# Designing an antibody Fv against a Bacteroides DUF1573 protein

The binder covers a patch of strands and loops on a DUF1573 domain-containing protein from Bacteroides. The surface mixes acidic side chains with an arginine and several nonpolar residues. Structures and outcomes alike are computer predictions, untested in the laboratory.

Target sequence, possibly a single domain: MISENLIDLGEFFLTIPQHCTFTLKNVGDDLLVIDDVITSCGCTSVVYSREPVQPGKSLDLAVTYKADHPEHFNKTITVYCNVPDSPLQLKITGDAQ

Starting Fv: VH: DVQLKQSGPGLVQPSQSLSITCTVSGFSLTSDEVHWVRQSPGKGLEWLGVIWGQGLTVYNAAFISRLTISKDNSKSQVFFKMNSLQANDTGIYYCGRGIPARAIDYWGQGTSVTVSS VL: DIQMTQTTSSLSASLGDRVTISCRASQDINNRLNWYQQKPDGTVKLLIYYATNLQSGVPSRFSGSGSGTDYSLTISNLEQEDIATYFCQQTFITTSTFGGGTKLEIK

Modelled complex:
């Protein structure tokens, strides 16, 4: 289960990294294993633990976004894990100036 | 450079224990998991288990009663111990570094194990 | 357990050929499938992860495809160095399993 699947980073100046966190909770009875996390561009990076998540526990996906030119953006983070609904799609949006 | 170097005996008596040490370099055992896989004439490749960075282990159900995987992070060593070996446990035993997708990108050189009689 | 079947155990092809190696799962594994190459000297190399993603350093003549229960590894423009045995691996559940392997020879 995901706390939310879209985060709007708002308006910010170029070269100032933006940070946000997605939280995945294991609501099942088995270990939750993150197989891979893929970003739609190199401007987005994700840090997370590959340790399996025990039932009732949560995992944080720490996201950093760095814009190198002005734009309104919509970037996708794809999370592959051992659940039937995988891959999970997360999005970040915002306006870099 | 990522390397996994294996040691341990090649010839084992029936019902004896197998111990293999996998010494790693180029990555940290506190962050990256290590898998164990064997290759035998009768069963091909078999995944045996994994130890993750914080020490959680998962074993193939067929081996859970006789297999223990442990590690010493400060020595960069992973330990594989399997009890009660029989003739059908003959094969080549590998350790390997896990990466995302639970794939194994770097493999040790293998430890050839023969269970005599 | 999830069984992985590679029905072709041995395959012969000519240099330059396009070769396809099949792998079938006993249940839907939702693209949780990796491919490995084992050379005659025993060394093992990861080729494909998550059914279609090419591992860094692997030549682009290798590709993976498939979904559900049926997956394939394709080698286009076969080269001498591709003499090896190819294994699939499912990672859908926490305990992994491998296919029986397909030995590729060049005639």
């Amino acid at each position: 289960m995901i706390s939310e699947n879209l985060i709007d980073l708002g308006e910010f100046f170029l070269t100032i990294p933006q940070h946000c966190t997605f939280t995945l909770k294991n609501v099942g009875d088995d270990l939750l294993v993150i197989d891979d996390v893929i970003t739609s561009c190199g401007c987005t990076s994700v840090v997370y633990s590959r340790e399996p998540v025990q039932p009732g526990k949560s995992l944080d996906l720490a996201v950093t976004y760095k814009a190198d030119h002005p734009e309104h953006f919509n970037k996708t983070i794809t999370v592959y894990c051992n659940v039937p609904d995988s891959p999970l799609q997360l999005k970040i949006t915002g306006d870099a100036q | 450079d990522v390397q996994l170097k294996q040691s341990g005996p090649g010839l084992v008596q029936p019902s004896q224990s197998l111990s293999i040490t996998c010494t790693v370099s180029g990555f940290s055992l506190t962050s990256d998991e290590v898998h164990w896989v064997r290759q035998s004439p009768g069963k091909g490749l078999e995944w045996l288990g994994v130890i993750w960075g914080q020490g959680l282990t998962v074993y193939n159900a067929a081996f859970i009663s006789r297999l223990t995987i442990s590690k010493d992070n400060s020595k960069s060593q992973v330990f594989f111990k399997m009890n009660s070996l029989q003739a059908n446990d003959t094969g080549i035993y590998y350790c390997g570094r896990g990466i995302p997708a639970r794939a194994i990108d770097y493999w040790g050189q293998g430890t050839s194990v023969t269970v005599s009689s | 357990d999830i069984q992985m079947t590679q029905t072709t155990s041995s395959l012969s092809a000519s240099l330059g050929d396009r070769v396809t190696i099949s792998c079938r799962a006993s249940q839907d594994i939702n693209n949780r499938l990796n491919w490995y190459q084992q050379k005659p000297d025993g060394t093992v190399k990861l080729l494909i992860y998550y059914a279609t993603n090419l591992q860094s350093g692997v030549p682009s003549r290798f590709s993976g495809s498939g979904s559900g229960t049926d997956y394939s590894l394709t080698i286009s423009n076969l080269e001498q160095e591709d003499i090896a045995t190819y294994f699939c691996q499912q990672t859908f559940i926490t305990t992994s399993t491998f296919g029986g392997g397909t030995k590729l020879e060049i005639k």

Heavy- and light-chain residues carry the prefixes H: and L:, while target residues have none. Numbering runs sequentially along each chain.

In the starting design, the first current lead, H:Asp32 and H:Glu33 form salt bridges with Arg50, and CDR-H2 lies over Leu31, Glu51 and Pro52. H:Arg102 and L:Arg32 both pair with Asp35, and L:Tyr50 rests on Tyr80.

## H:alanine 101 to tyrosine

With tyrosine replacing alanine in CDR-H3, computed binding goes up sharply. The alanine makes a backbone-to-backbone hydrogen bond with Asp35. Tyrosine keeps it and also packs against the strand residues Asp35 and Asp36, probably covering surface that a methyl group cannot reach. Elsewhere, L:Thr94 meets Leu31 and L:Asn30 loses its hydrogen bond to Ser86. This design becomes the current lead.

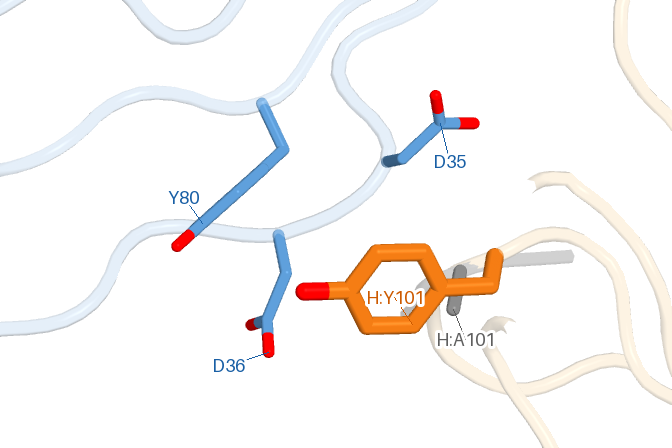
H:alanine 101 to tyrosine near Asp35, Asp36 and Tyr80, with the old side chain gray, the new one orange and the target's residues blue. The close-ups each come from a single predicted structure, whose polar contacts are dashed; the text follows the consensus of the predictions, so the two can differ.

## H:tyrosine 101 to proline

Proline at the same position sends computed binding down. It still packs on Asp35 but leaves Asp36, and the backbone hydrogen bond disappears, consistent with proline having no amide hydrogen. CDR-H2 also loses backbone hydrogen bonds to Glu51. New contacts elsewhere apparently do not compensate, and tyrosine stays.

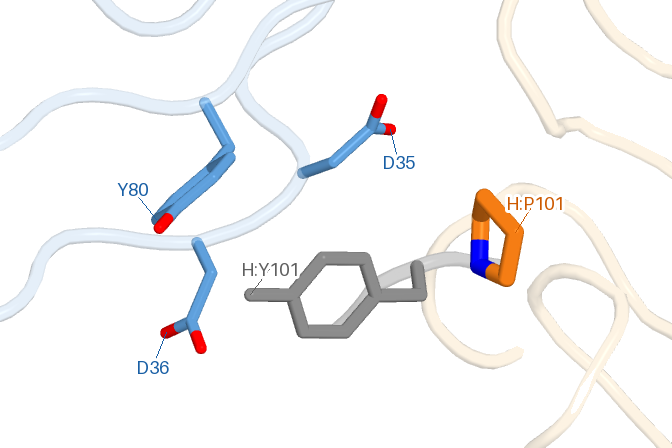
H:tyrosine 101 to proline, shown with Asp35, Asp36 and Tyr80.

## H:leucine 56 to phenylalanine, H:glycine 98 to serine, H:tyrosine 101 to alanine and L:phenylalanine 92 to leucine

Computed binding goes down steeply with these four mutations, and the complex cannot be modelled reliably. In the current lead, H:Leu56 sits on Leu31 and Pro52, the backbone of H:Gly98 hydrogen-bonds to Arg50, and L:Phe92 grazes Asn82. Returning to alanine undoes the earlier gain and plausibly contributes, but the four effects cannot be separated. None is kept.

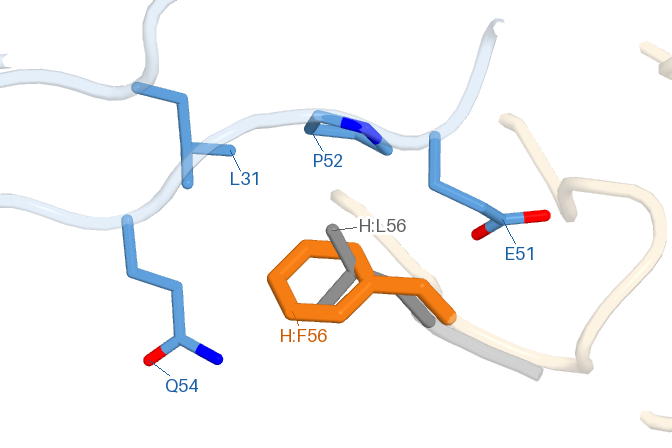
H:leucine 56 to phenylalanine, shown with Leu31, Glu51, Pro52 and Gln54.

## H:glutamate 33 to aspartate, H:glycine 55 to isoleucine, H:arginine 102 to leucine and L:arginine 32 to glutamine

This set takes computed binding far down and leaves the Fv's placement uncertain. It removes both arginines that pair with Asp35, shortens an acidic partner of Arg50 and adds bulk beside Glu51. Losing the positive charge around Asp35 is a possible cause, though no individual mutation can be blamed. The current lead stands.

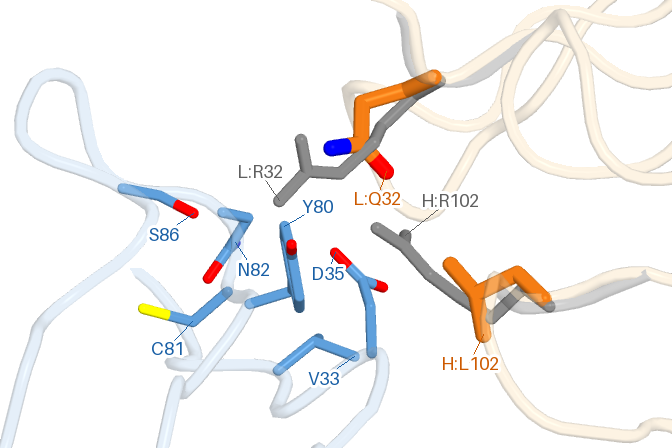
L:arginine 32 to glutamine and H:arginine 102 to leucine, laid onto the earlier design's pose, with Val33, Asp35, Tyr80, Cys81, Asn82 and Ser86.

## H:glutamine 54 to threonine

Computed binding goes down when this CDR-H2 residue becomes threonine. Glutamine packs on Glu51 and hydrogen-bonds to it through the backbone, whereas threonine packs there and bonds through its side chain. Its neighbors H:Gly53 and H:Leu56 lose their backbone bonds to Glu51, and H:Leu56 comes off Leu31. The short, branched side chain may shift the loop, and it is not adopted.

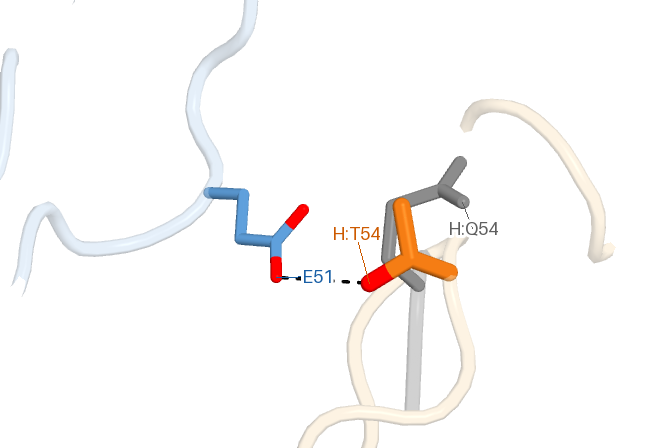
H:glutamine 54 to threonine beside Glu51.

## L:threonine 94 to tyrosine

A tyrosine here in CDR-L3 brings computed binding down. Threonine packs on Leu31, but the larger ring finds no lasting contact with the target. H:Val58 takes up contact with Leu31 while H:Leu56 loses it, which suggests that this corner rearranges around a side chain too bulky for it. Threonine remains.

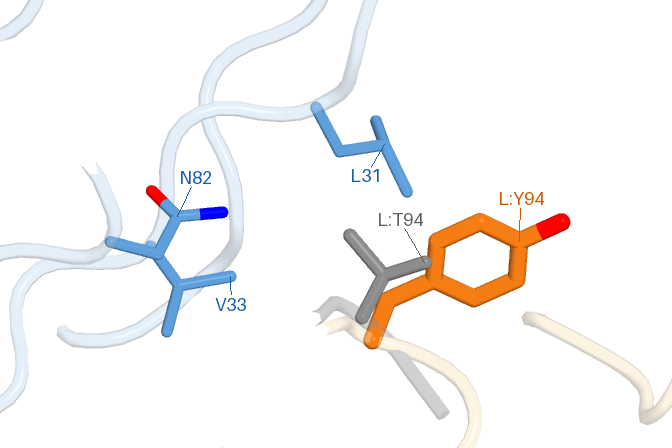
L:threonine 94 to tyrosine, shown with Leu31, Val33 and Asn82.

## H:tyrosine 101 to threonine

Threonine drives computed binding down by a wide margin. No dependable model of the complex emerges, so its contacts are unknown. A short, branched side chain is unlikely to cover Asp35 and Asp36 as tyrosine does, and a hydroxyl group alone appears to be no substitute. The current lead is unchanged.

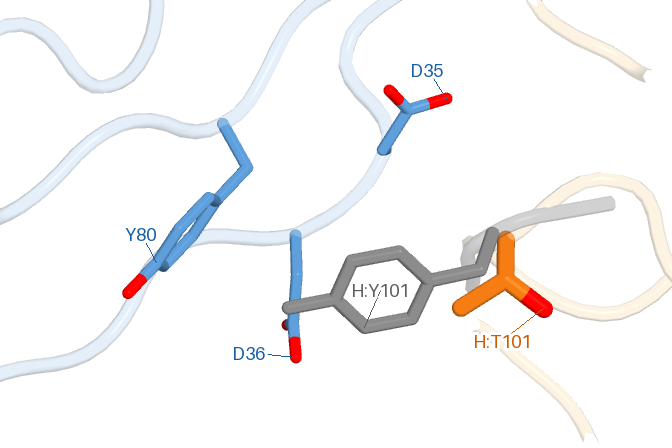
H:tyrosine 101 to threonine, shown with Asp35, Asp36 and Tyr80.

## H:tyrosine 101 to lysine

With lysine, computed binding goes down heavily. The backbone bond to Asp35 survives, and lysine both packs on Asp36 and forms a salt bridge with it, but the packing on Asp35 is gone. Although a positive charge looks well matched to these aspartates, the result suggests that a broad, rigid ring serves better than a flexible charged chain. Tyrosine is retained.

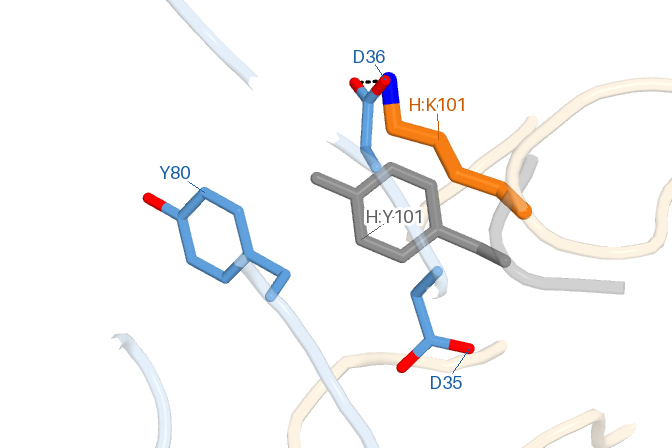
H:tyrosine 101 to lysine, shown with Asp35, Asp36 and Tyr80.

## H:glutamate 33 to leucine

This CDR-H1 mutation leaves computed binding essentially level. The glutamate's salt bridge with Arg50 is lost, and leucine makes no persistent contact in its place. H:Asp32 may be partner enough for Arg50, or new packing by H:Trp52 on Val33 and L:Phe92 on Val83 may offset the loss. The current lead keeps its glutamate.

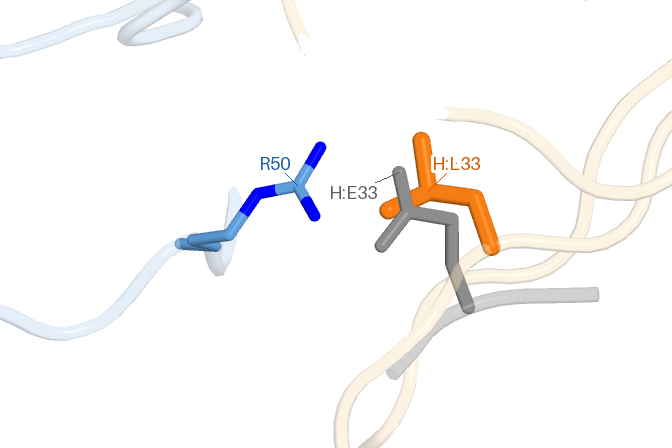
H:glutamate 33 to leucine, shown with Arg50.

## H:tyrosine 101 to glycine

Removing the side chain altogether sends computed binding a long way down. Glycine preserves the backbone bond to Asp35 but packs on neither aspartate, and it may loosen the loop. As with alanine and lysine, that hydrogen bond appears insufficient without the ring. Glycine is not carried forward.

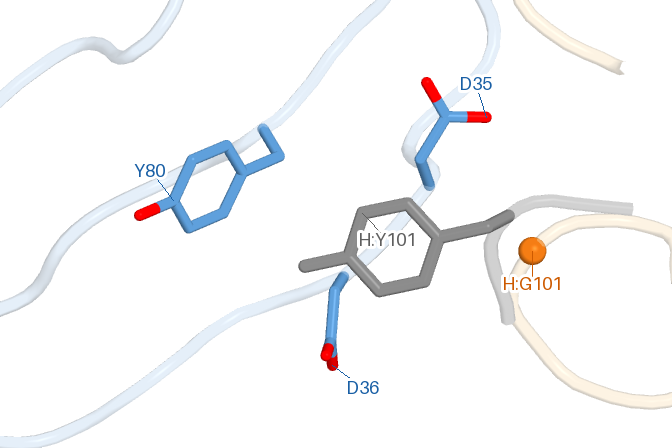
H:tyrosine 101 to glycine, shown with Asp35, Asp36 and Tyr80.

## L:arginine 32 to leucine

Computed binding goes up with leucine at this CDR-L1 position. Arginine forms a salt bridge with Asp35 and hydrogen-bonds to Ser86 and the backbone of Cys81, while leucine simply packs on Asp35. The contacts alone do not explain the gain. One possibility is that H:Arg102 already satisfies Asp35, so a second arginine costs more in lost hydration and charge repulsion than it returns. This design is now the current lead.

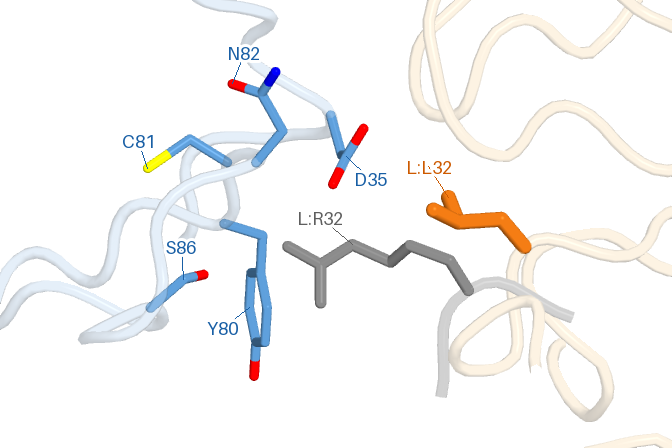
L:arginine 32 to leucine, shown with Asp35, Tyr80, Cys81, Asn82 and Ser86.

## L:isoleucine 93 to arginine

Arginine at this CDR-L3 position moves computed binding down. Isoleucine only brushes Val33 and Asn82. Arginine does the same and also skims Asp30, without forming a salt bridge, while L:Thr94 gains packing on Pro52. These small differences offer no clear reason for the decline. Isoleucine stays.

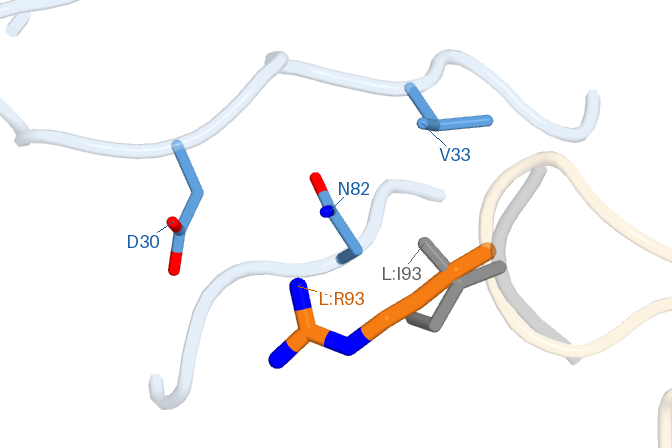
L:isoleucine 93 to arginine, shown with Asp30, Val33 and Asn82.

## H:arginine 102 to alanine

Cutting this CDR-H3 side chain back to alanine takes computed binding down drastically. The salt bridge with Asp35 vanishes, and alanine holds no regular contact with the target. With leucine already at L:32, Asp35 is left without either arginine, which likely outweighs the packing gained on Leu31 and Tyr80. The arginine is kept.

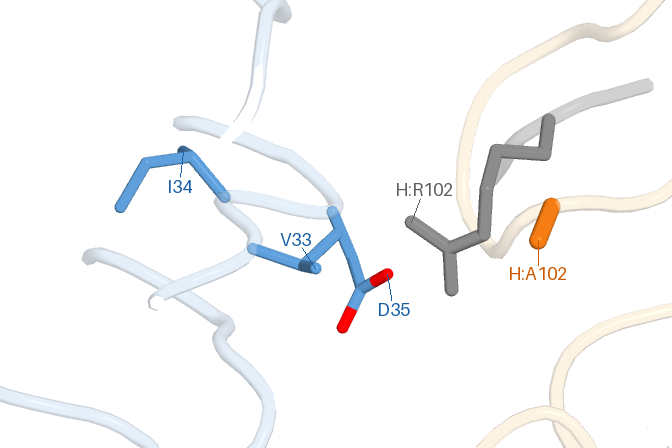
H:arginine 102 to alanine, shown with Val33, Ile34 and Asp35.

## H:glycine 53 to serine, H:glutamine 54 to arginine, H:threonine 57 to isoleucine and H:tyrosine 101 to tryptophan

Together, these mutations push computed binding up. H:Ser53 hydrogen-bonds to Glu51, which glycine hardly reaches. H:Arg54 packs on Glu51 without a salt bridge and gives up the glutamine's backbone bond. Position H:57 stays clear of the target before and after.

H:Trp101 lacks the hydrogen bond that tyrosine makes to Asp36 in the current lead, but it retains a backbone bond to Asp35, covers both aspartates and extends to Tyr80. H:Trp52 meanwhile shifts from Arg50 and Glu51 toward Val33. The larger ring fits the pattern at H:101, though the gain cannot be assigned to any one mutation. All four enter the current lead.

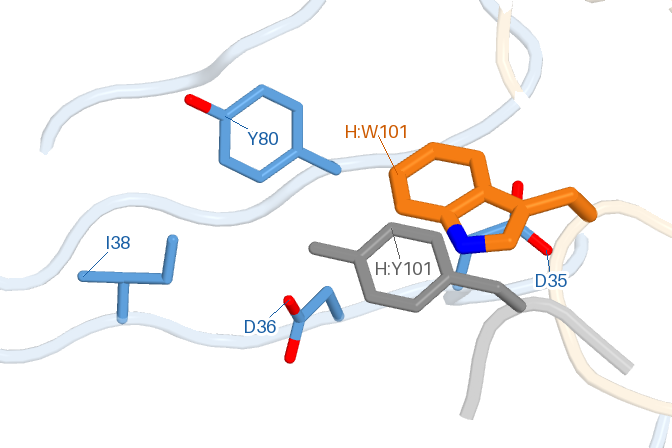
H:tyrosine 101 to tryptophan, shown with Asp35, Asp36, Ile38 and Tyr80.

## L:phenylalanine 92 to glycine

Computed binding goes down once this CDR-L3 ring is removed. In the current lead, phenylalanine packs along Asn82, Val83 and Pro84 and makes a backbone hydrogen bond to Asn82. Glycine maintains none of this, and H:Ser53 also loses its bond to Glu51. The ring probably seats the light chain against this target loop, and it stays.

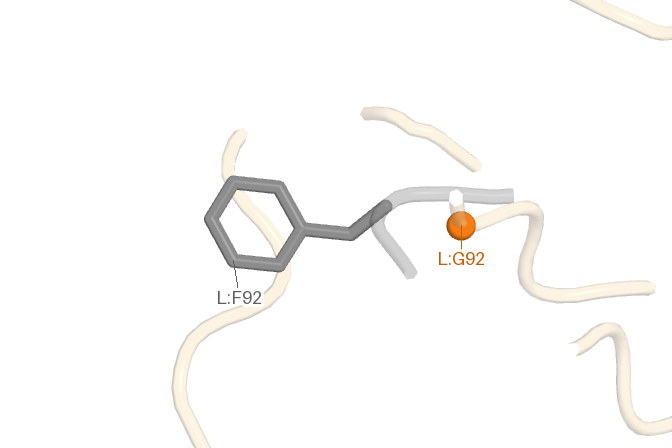
L:phenylalanine 92 to glycine, with the old binder laid onto the new pose and no target residue close enough to draw.

## H:leucine 56 to glycine, H:glycine 98 to asparagine, H:arginine 102 to asparagine and L:threonine 91 to serine

Under these four mutations, computed binding goes down severely, and no trustworthy arrangement of the complex is predicted. They remove the leucine that covers Leu31 and Pro52 and the arginine that packs on Val33 and pairs with Asp35. H:Gly98 and L:Thr91 have only glancing contacts, with Arg50 and Asn82 respectively. The alanine result makes H:102 a likely contributor, but it is not isolated here. The set is discarded.

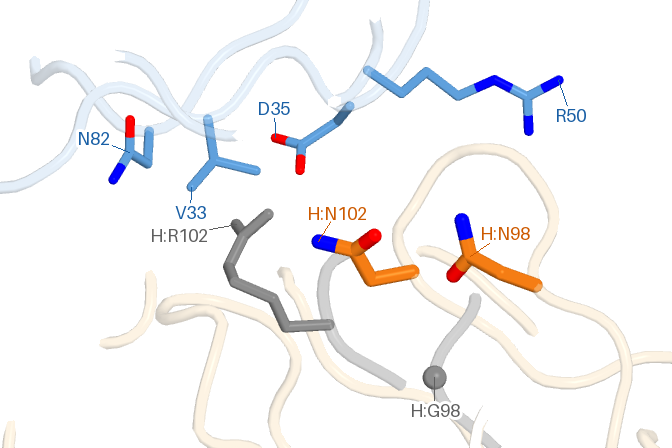
H:arginine 102 to asparagine and H:glycine 98 to asparagine, shown with Val33, Asp35, Arg50 and Asn82.

## The resulting Fv

The best design carries H:Ser53, H:Arg54, H:Ile57, H:Trp101 and L:Leu32. Its computed binding is far above that of the start, and its interface is predicted with confidence.

Final Fv: VH: DVQLKQSGPGLVQPSQSLSITCTVSGFSLTSDEVHWVRQSPGKGLEWLGVIWSRGLIVYNAAFISRLTISKDNSKSQVFFKMNSLQANDTGIYYCGRGIPWRAIDYWGQGTSVTVSS VL: DIQMTQTTSSLSASLGDRVTISCRASQDINNLLNWYQQKPDGTVKLLIYYATNLQSGVPSRFSGSGSGTDYSLTISNLEQEDIATYFCQQTFITTSTFGGGTKLEIK

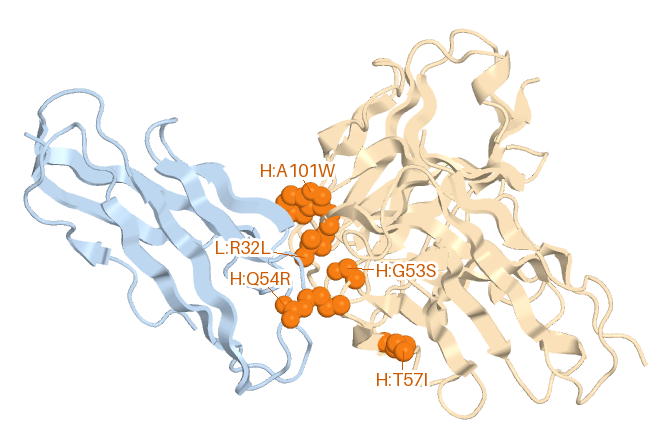
The whole final complex, with the target pale blue, the binder pale orange and side chains that differ from the start as orange spheres.

## What the predictions favor on this target

The predictions favor an interface centered on Asp35 and Asp36, with a large aromatic ring at H:101 covering them and an arginine at H:102 pairing with Asp35. Tyrosine is supported on its own, and tryptophan as part of a combination. Nearby, leucine is preferred to a second arginine at L:32, where it ends up against Asn82.

Around this center, the models favor phenylalanine at L:92 along Asn82, Val83 and Pro84, and a compact threonine at L:94, which finishes hydrogen-bonded to Asp30. CDR-H2 supplies nonpolar cover for Leu31, Val33 and Pro52 through H:Trp52 and H:Leu56, with H:Ser53 bonding to Glu51, though these roles are not tested separately. Arg50 keeps its acidic partners, of which H:Glu33 appears replaceable.

The predictions argue against small residues, proline or lysine at H:101, and against removing the side chain at H:102 or L:92. They also disfavor threonine at H:54, arginine at L:93 and tyrosine at L:94. Despite the acidic surface, an extra salt bridge is no guarantee of better computed binding.